Substitutions in a nanobody designed against a cysteine-rich VLP domain-containing protein

The target is a cysteine-rich VLP domain-containing protein from Bacillota, or possibly one domain of it: MENRFCKRCLLDVIFEEAEYKNMKEYIESISEHIKTEEHEYARRLNFCLQCDNLINGMCKICGCFVEMRAAVKTNYCPSIEKKW

The starting binder is a nanobody of 122 residues, numbered sequentially along the chain: DVQLVESGGGSVQAGGSLRLSCAASGRTSSLKRMAWFRQAPGKEREFVVAIFLKYGFPSYADSVKGRFTISVDNAKDTVYLQMNSLKPEDTAVYYCAASRENSVFLRSFPYWGLGTQVTVSS

This is the structural model for those sequences.
């Protein structure tokens, strides 16, 4: 894990306001049946905020926005350590 | 509709301590996160620490872990940053930020203070 390339820099260049808005609308549309409760959602995001795999809002292990993945209660951290 | 005012900055010798405060006023009841960022001369603004206000979940940048501690007084809508074992590299303007969203993105912090200067001399 010593060799890191700047994936976040590339995503920053192409990340658009429309993509951010689409992500937030997706999360808002998740059925309450499967949506992660706020306490657990905050807990999951807090681990991601401290994780070296977080690049411009995305986890480099799965290539997903962490806010989208964490928002579904049955999802789990893709890391082998299962940080959340 | 939210104002953030930092205080507690100043000059200190390396190894010393400072305690920063950020008081939020206005429509504060819907705030979900508060954070500290810092910017040294000629450098990009960098994340220092954030906290989820309701649940007290803190997340620290690696460069400050073990030296800095964030705490919250929700009754006063104020967060504190206790900075111990200060190094010259900690010299920067420290900015308080706040958000109404649970998010990992920097753009999710629409409210910012004007900053407070911290200077650590060797």
């Amino acid at each position: 894990m010593e060799n890191r390339f700047c994936k976040r820099c590339l995503l920053d260049v192409i990340f658009e306001e429309a993509e951010y808005k689409n992500m937030k609308e997706y999360i808002e549309s998740i059925s309450e049946h499967i949506k992660t409760e706020e306490h657990e959602y905050a807990r999951r995001l807090n681990f991601c905020l401290q994780c070296d795999n977080l690049i411009n809002g995305m986890c480099k292990i799965c290539g997903c926005f962490v806010e989208m993945r964490a928002a579904v209660k049955t999802n789990y951290c893709p890391s082998i350590e299962k940080k959340w | 509709d939210v104002q953030l005012v930092e205080s507690g900055g100043g000059s200190v010798q390396a190894g010393g301590s400072l305690r920063l405060s950020c008081a939020a006023s206005g429509r504060t009841s819907s705030l979900k996160r508060m954070a500290w960022f810092r910017q040294a001369p000629g450098k990009e603004r960098e994340f220092v620490v954030a906290i989820f206000l309701k649940y007290g979940f803190p997340s620290y940048a690696d460069s400050v872990k073990g030296r800095f501690t964030i705490s919250v007084d929700n009754a006063k809508d104020t967060v504190y940053l206790q900075m111990n074992s200060l190094k010259p590299e900690d010299t920067a303007v420290y900015y308080c930020a706040a958000s109404r969203e649970n998010s990992v993105f920097l753009r999710s912090f629409p409210y910012w203070g004007l900053g407070t200067q911290v200077t650590v001399s060797s």

The site is largely helical. The binder's CDR2 loop lies against the target from Glu38 to Gln50, while CDR3 reaches target residues including Glu17, Tyr20, Leu45 and Glu67. All structures and binding outcomes here are computed, and none has been tested by experiment. Each round modifies the parent, meaning the best design so far.

Round 1 makes the binder substitution Phe52→Val in CDR2, and predicted affinity is higher. The ring rests on target Ala42, Asn46 and Leu49, whereas the smaller valine packs only against Ala42. Binder Asn102 also loses its hydrogen bond to target Glu38. These losses do not explain the gain, but the variant becomes the parent.

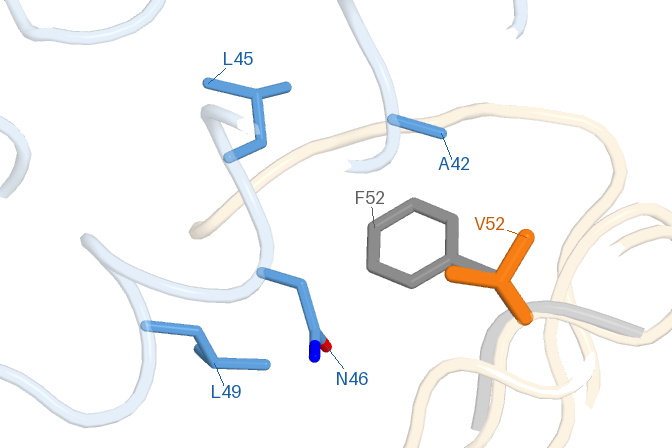
Phe52→Val is shown beside target Ala42, Leu45, Asn46 and Leu49, with the old side chain gray, the new one orange and target residues blue. The close-ups each come from a single predicted structure, whose polar contacts are dashed; the text goes by what most predictions agree on, which may be fewer bonds.

Round 2, Arg107→Leu in CDR3, is predicted to weaken binding greatly and is discarded. The arginine forms a salt bridge with target Glu17, hydrogen-bonds to the Phe15 backbone and lies against Phe15 and Tyr20. The variant cannot be placed reliably, plausibly because leucine offers neither the charge nor the hydrogen bond.

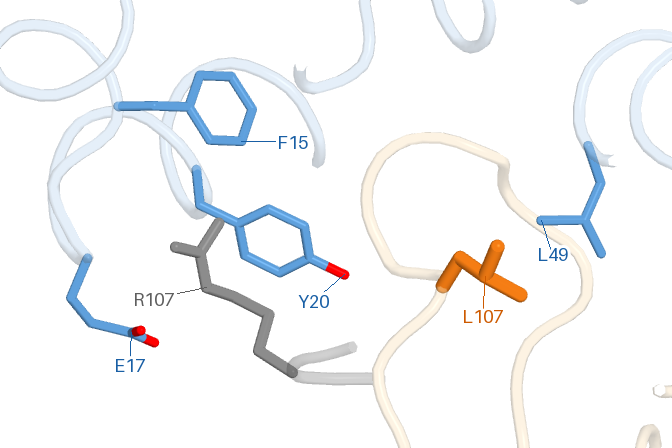
Arg107→Leu is overlaid on the parent's pose near target Phe15, Glu17 and Tyr20.

Round 3 combines Arg33→Asn, Ser59→Asp and Phe105→Trp, one in each CDR, and predicted affinity is far lower. In the parent, which is kept, Arg33 grazes target Leu49, Ser59 meets Leu49 and Gln50, and Phe105 sits among Phe15, Tyr20, Met23 and their neighbors. No dependable complex emerges. Tryptophan may be too bulky there, although its effect is not isolated.

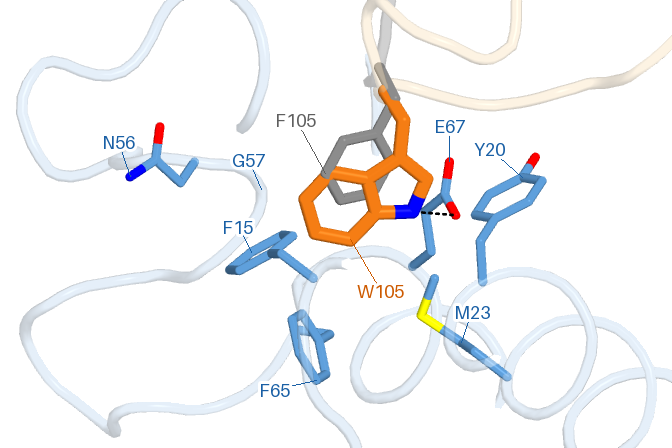
Phe105→Trp is shown with target Phe15, Tyr20, Met23, Asn56 and Gly57.

Round 4, Phe57→Tyr in CDR2, is predicted to diminish binding and is not retained. The tyrosine gains a hydrogen bond to target His39 and still covers His39, Arg43 and Asn46, but leaves Ala42. Neighboring binder Tyr55 loses its hydrogen bond to target Glu38, so the costs may outweigh the new bond.

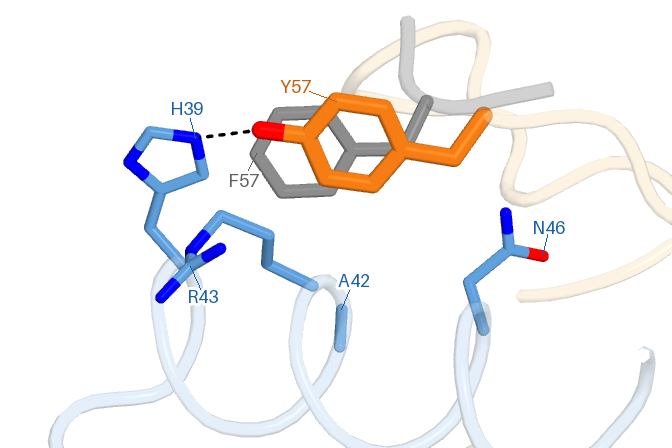
Phe57→Tyr is shown with target His39, Ala42, Arg43 and Asn46.

Round 5 introduces Lys54→Tyr and Phe57→Ser in CDR2 with Glu101→Leu in CDR3, a set predicted to destabilize the complex severely. In the parent, Lys54 pairs with target Glu38, Glu101 engages target Lys24 and Tyr20, and Phe57 covers the helix around target Arg43. Removing complementary charges and a ring together could explain why no clear binding mode remains. The parent stands.

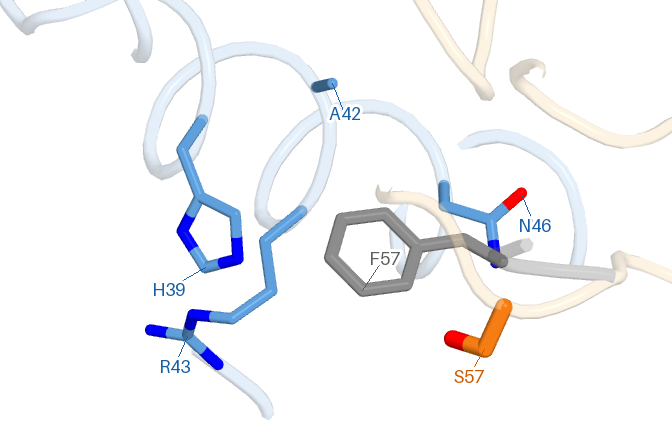
Phe57→Ser is overlaid on the parent's pose beside target His39, Ala42, Arg43 and Asn46.

In round 6, Tyr55→Gln, Ser59→Gln and Asn102→Gln give much lower predicted affinity and are dropped. Binder Tyr55 hydrogen-bonds to target Glu38 while covering His39 and Ala42; Ser59 lies by target Leu49, and Asn102 engages target Lys24 and Tyr41. Glutamine may be a poor replacement for a flat ring, but the variant's position is uncertain and any of the substitutions could contribute.

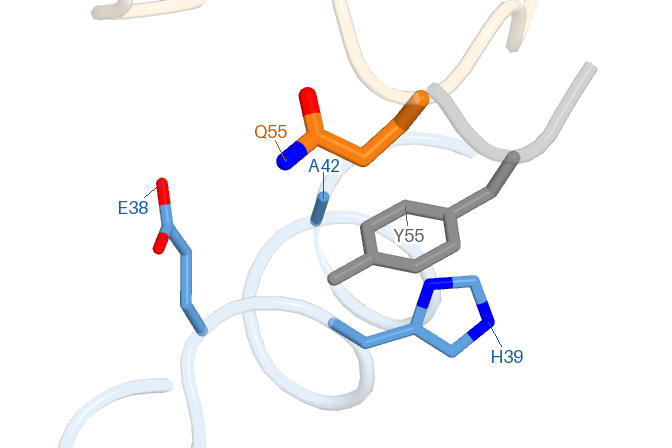
Tyr55→Gln is shown with target Glu38, His39 and Ala42.

Round 7, Ala50→Gly in CDR2, is predicted to weaken binding, so alanine stays. Neither residue touches the target consistently, yet binder Asn102 loses its packing against target Tyr41. The effect may be indirect, since glycine makes a backbone more flexible.

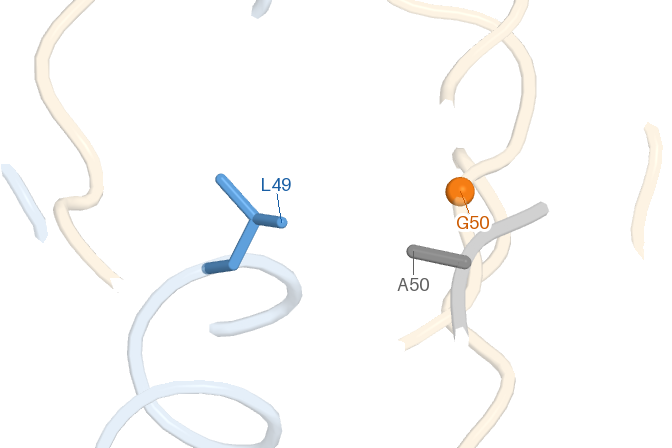
Ala50→Gly is shown with target Leu49.

Round 8 combines Ala50→Leu, Phe57→Tyr and Asn102→Tyr, and is predicted to strengthen binding. Leu50 just reaches target Leu10, Asn46 and Leu49. Tyr57 hydrogen-bonds to target His39, this time without leaving Ala42. In CDR3, Tyr102 keeps the backbone hydrogen bond to target Lys24 and extends the packing from Tyr41 to Glu38 and Ala42. Because Tyr57 alone is unfavorable, the gain probably depends on one or both of its companions. All three are carried forward.

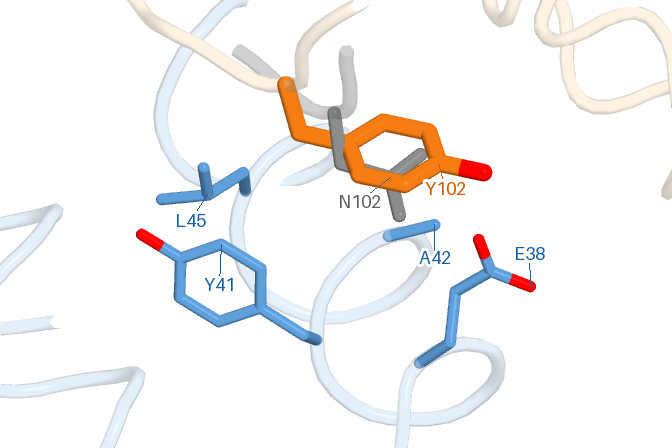
Asn102→Tyr is shown with target Glu38, Tyr41, Ala42 and Leu45.

With Arg107→Tyr in round 9, predicted affinity is lower and the parent is unchanged. Tyrosine makes no lasting contact where arginine engages target Phe15, Glu17 and Tyr20, and binder Phe105 slips off target Met23. As with leucine, the result suggests that a neutral side chain cannot replace the pairing with Glu17.

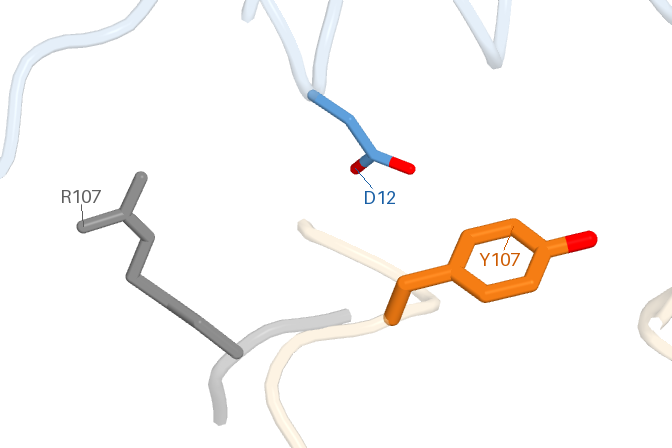
Arg107→Tyr is shown with target Asp12, with the parent overlaid on the variant's pose.

Round 10 makes Leu50→Ala, Val52→Phe and Leu53→Val in CDR2, and predicted affinity is essentially unchanged. The restored Phe52 rests on target Ala42, Leu45, Asn46 and Leu49, where valine only brushes Ala42 and Asn46. Binder position 50 loses its light contacts, and position 53 has no steady ones either way. Gain and loss may cancel, and the parent is kept.

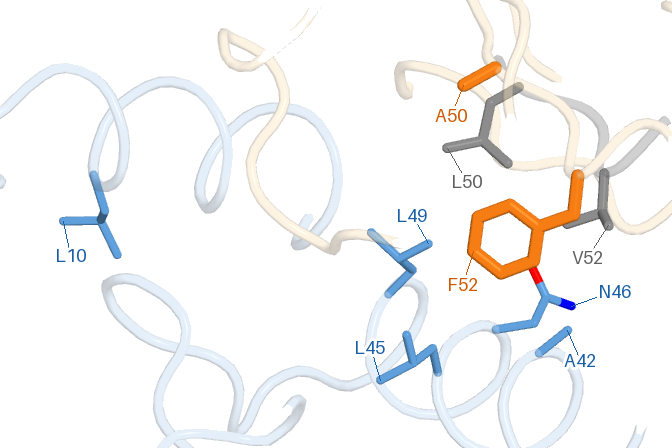
Val52→Phe and Leu50→Ala are shown with target Leu10, Ala42, Leu45, Asn46 and Leu49.

Round 11 joins Val52→Phe and Leu53→Val with Pro110→Val in CDR3, and is predicted to stabilize the complex, giving a new parent. Phe52 covers target Ala42, Leu45 and Leu49, a nonpolar patch suited to a ring. Binder Pro58 loses its backbone hydrogen bond to target Asn46, and Ser59 leaves target Gln50. Neither position 53 nor 110 has a steady contact before or after. Comparison with round 10 points to keeping Leu50, adding Val110, or both, and round 1 suggests that the value of Phe52 depends on its surroundings.

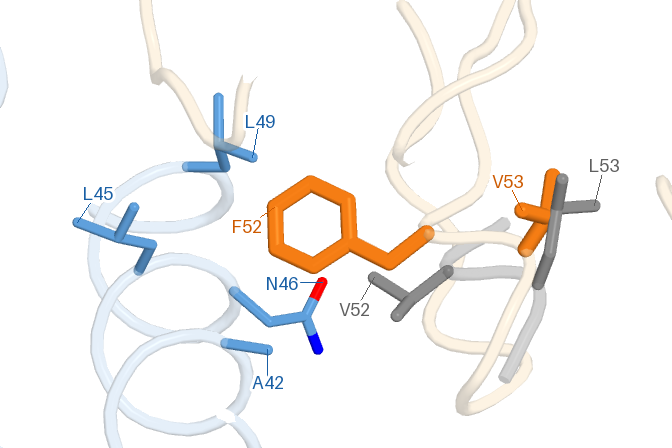
Val52→Phe and Leu53→Val are shown with target Ala42, Leu45, Asn46 and Leu49.

Round 12 pairs Ser59→Lys with Phe105→Met and is predicted to boost binding. Lys59 stays against target Leu49 and adds a hydrogen bond to its backbone, while the backbone of binder Pro58 gains one to target Gln50. Met105 retains target Tyr20, Asn56 and Gly57 but gives up Phe15, Met23 and Glu67. The new hydrogen bonds may outweigh the reduced packing, though neither substitution is tested alone. Both enter the parent.

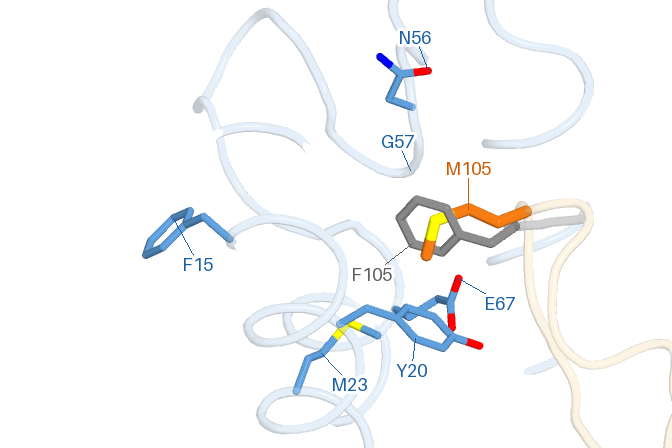
Phe105→Met is shown with target Phe15, Tyr20, Met23, Asn56, Gly57 and Glu67.

In round 13, Phe52→Gly, Tyr55→Asn and Arg107→Lys are predicted to diminish binding sharply and are rejected. Glycine vacates the nonpolar patch, and Asn55 trades target Glu38, His39 and Ala42 for a faint touch on Asn46. Lys107 lies against target Phe15 and Tyr20 but, despite its charge, makes no salt bridge to Glu17. Binder Lys54 and Tyr57 also lose contacts, and a new hydrogen bond from binder Arg33 to target Asn46 apparently cannot compensate.

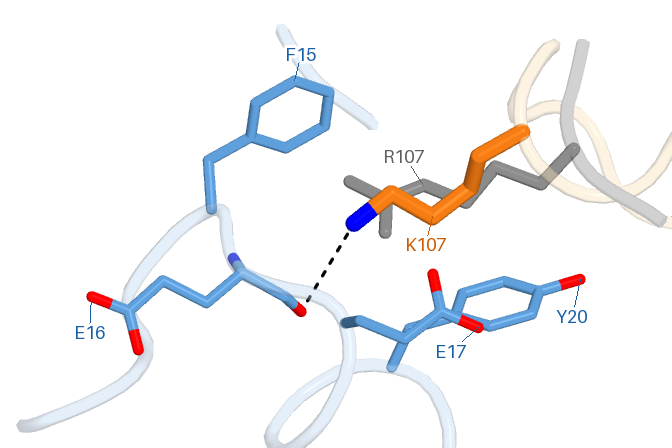
Arg107→Lys is shown with target Phe15, Glu16, Glu17 and Tyr20.

Round 14 brings Tyr55→His, Val104→Phe and Arg107→Tyr; predicted affinity is far lower, and the parent remains. His55 keeps only target Ala42, and Tyr107 rests on target Glu16, Glu17 and Tyr20 without a salt bridge. Phe104, in CDR3, meets the same target residues as valine: Leu45, Leu49, Leu54, Val66 and Glu67. Binder Tyr57 and Tyr102 lose hydrogen bonds to target His39 and Lys24, respectively. The polar losses plausibly exceed the packing gained elsewhere.

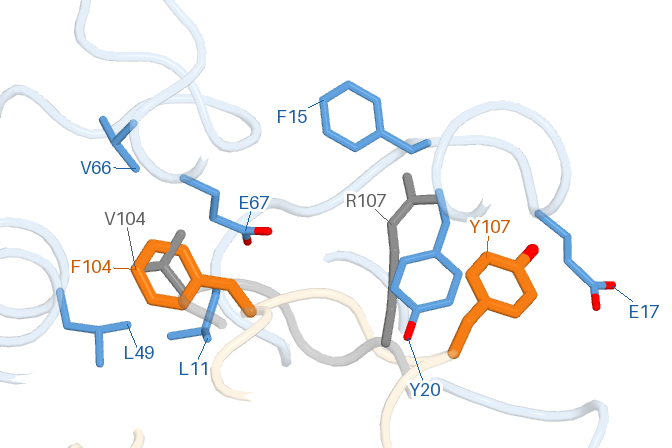
Val104→Phe and Arg107→Tyr are shown near target Glu17, Tyr20, Leu49 and Val66, with the parent overlaid on the variant's pose.

Round 15, with Tyr55→Thr, Ser103→Tyr and Arg107→Asn, is predicted to weaken binding greatly and is set aside. The original side chains bond to target Glu38, Glu67 and Glu17, respectively. No trustworthy placement is found, perhaps because threonine and asparagine fall short of these glutamates while tyrosine crowds the serine's space in CDR3.

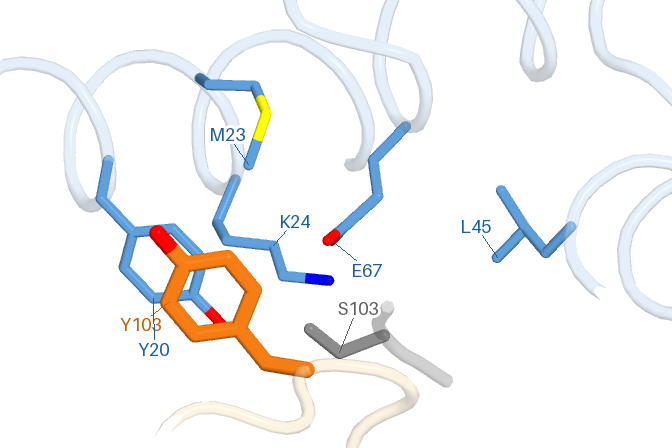
Ser103→Tyr is overlaid on the parent's pose near target Tyr20, Met23, Lys24 and Glu67.

Round 16 makes Tyr57→Trp, Tyr102→Arg and Ser103→Glu, which together are predicted to destabilize the complex severely and are not kept. The parent's side chains hydrogen-bond to target His39, Glu38 and Glu67, respectively, whereas the variant has no well-defined position. Repulsion is one possible cause, since binder Glu103 would approach target Glu67 and binder Arg102 would lie near target Lys24.

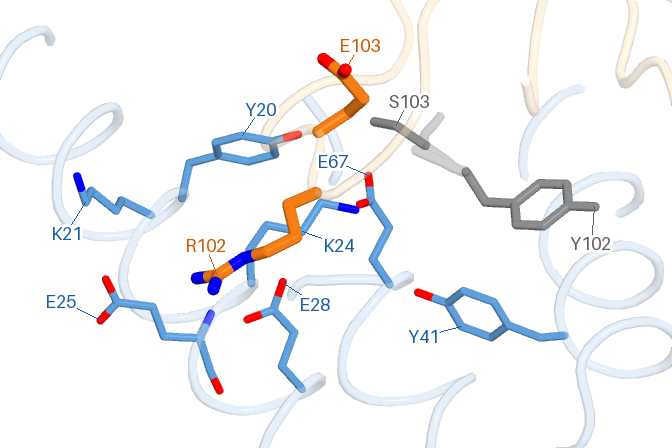
Tyr102→Arg and Ser103→Glu are overlaid on the parent's pose near target Tyr20, Lys24, Tyr41 and Glu67.

The best design is that of round 12, with a confidently modelled interface and far higher predicted affinity than the start. It carries Ala50→Leu, Leu53→Val, Phe57→Tyr, Ser59→Lys, Asn102→Tyr, Phe105→Met and Pro110→Val: DVQLVESGGGSVQAGGSLRLSCAASGRTSSLKRMAWFRQAPGKEREFVVLIFVKYGYPKYADSVKGRFTISVDNAKDTVYLQMNSLKPEDTAVYYCAASREYSVMLRSFVYWGLGTQVTVSS

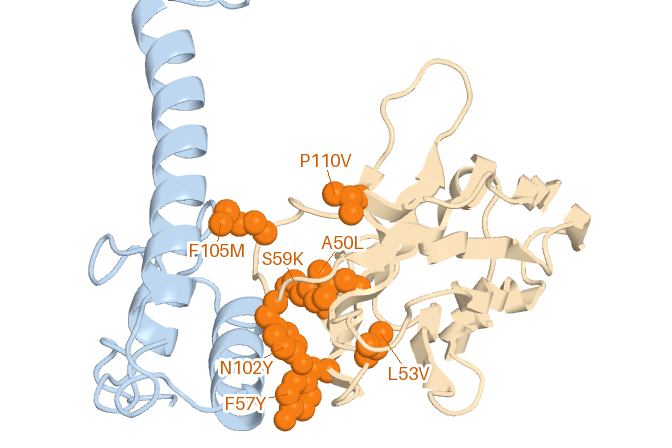
The final complex is shown with the target pale blue, the binder pale orange and side chains that differ from the start as orange spheres.

Overall, the predictions favor a binder that covers the nonpolar surface around target Ala42, Leu45 and Leu49 while supplying partners for the surrounding glutamates. Binder Phe52 and Val104 provide the nonpolar cover, and tyrosines at 55, 57 and 102 combine ring packing with hydrogen bonds to target Glu38 or His39. Binder Arg107, opposite target Glu17, is the best-supported preference, because both single replacements lower predicted affinity. The favored design also has Lys32 and Lys54 facing target Glu38, a small polar Ser103 at target Glu67, and Glu101 by target Tyr20 and Lys24.

Binder Leu50, Tyr57, Lys59, Tyr102 and Met105 are supported only in combinations, and the preference at position 52 appears to depend on context. The predictions disfavor leucine or tyrosine at 107 and glycine at 50. With less certainty about the individual cause, they also disfavor sets that replace Tyr55, enlarge Ser103, or strip rings and complementary charges together.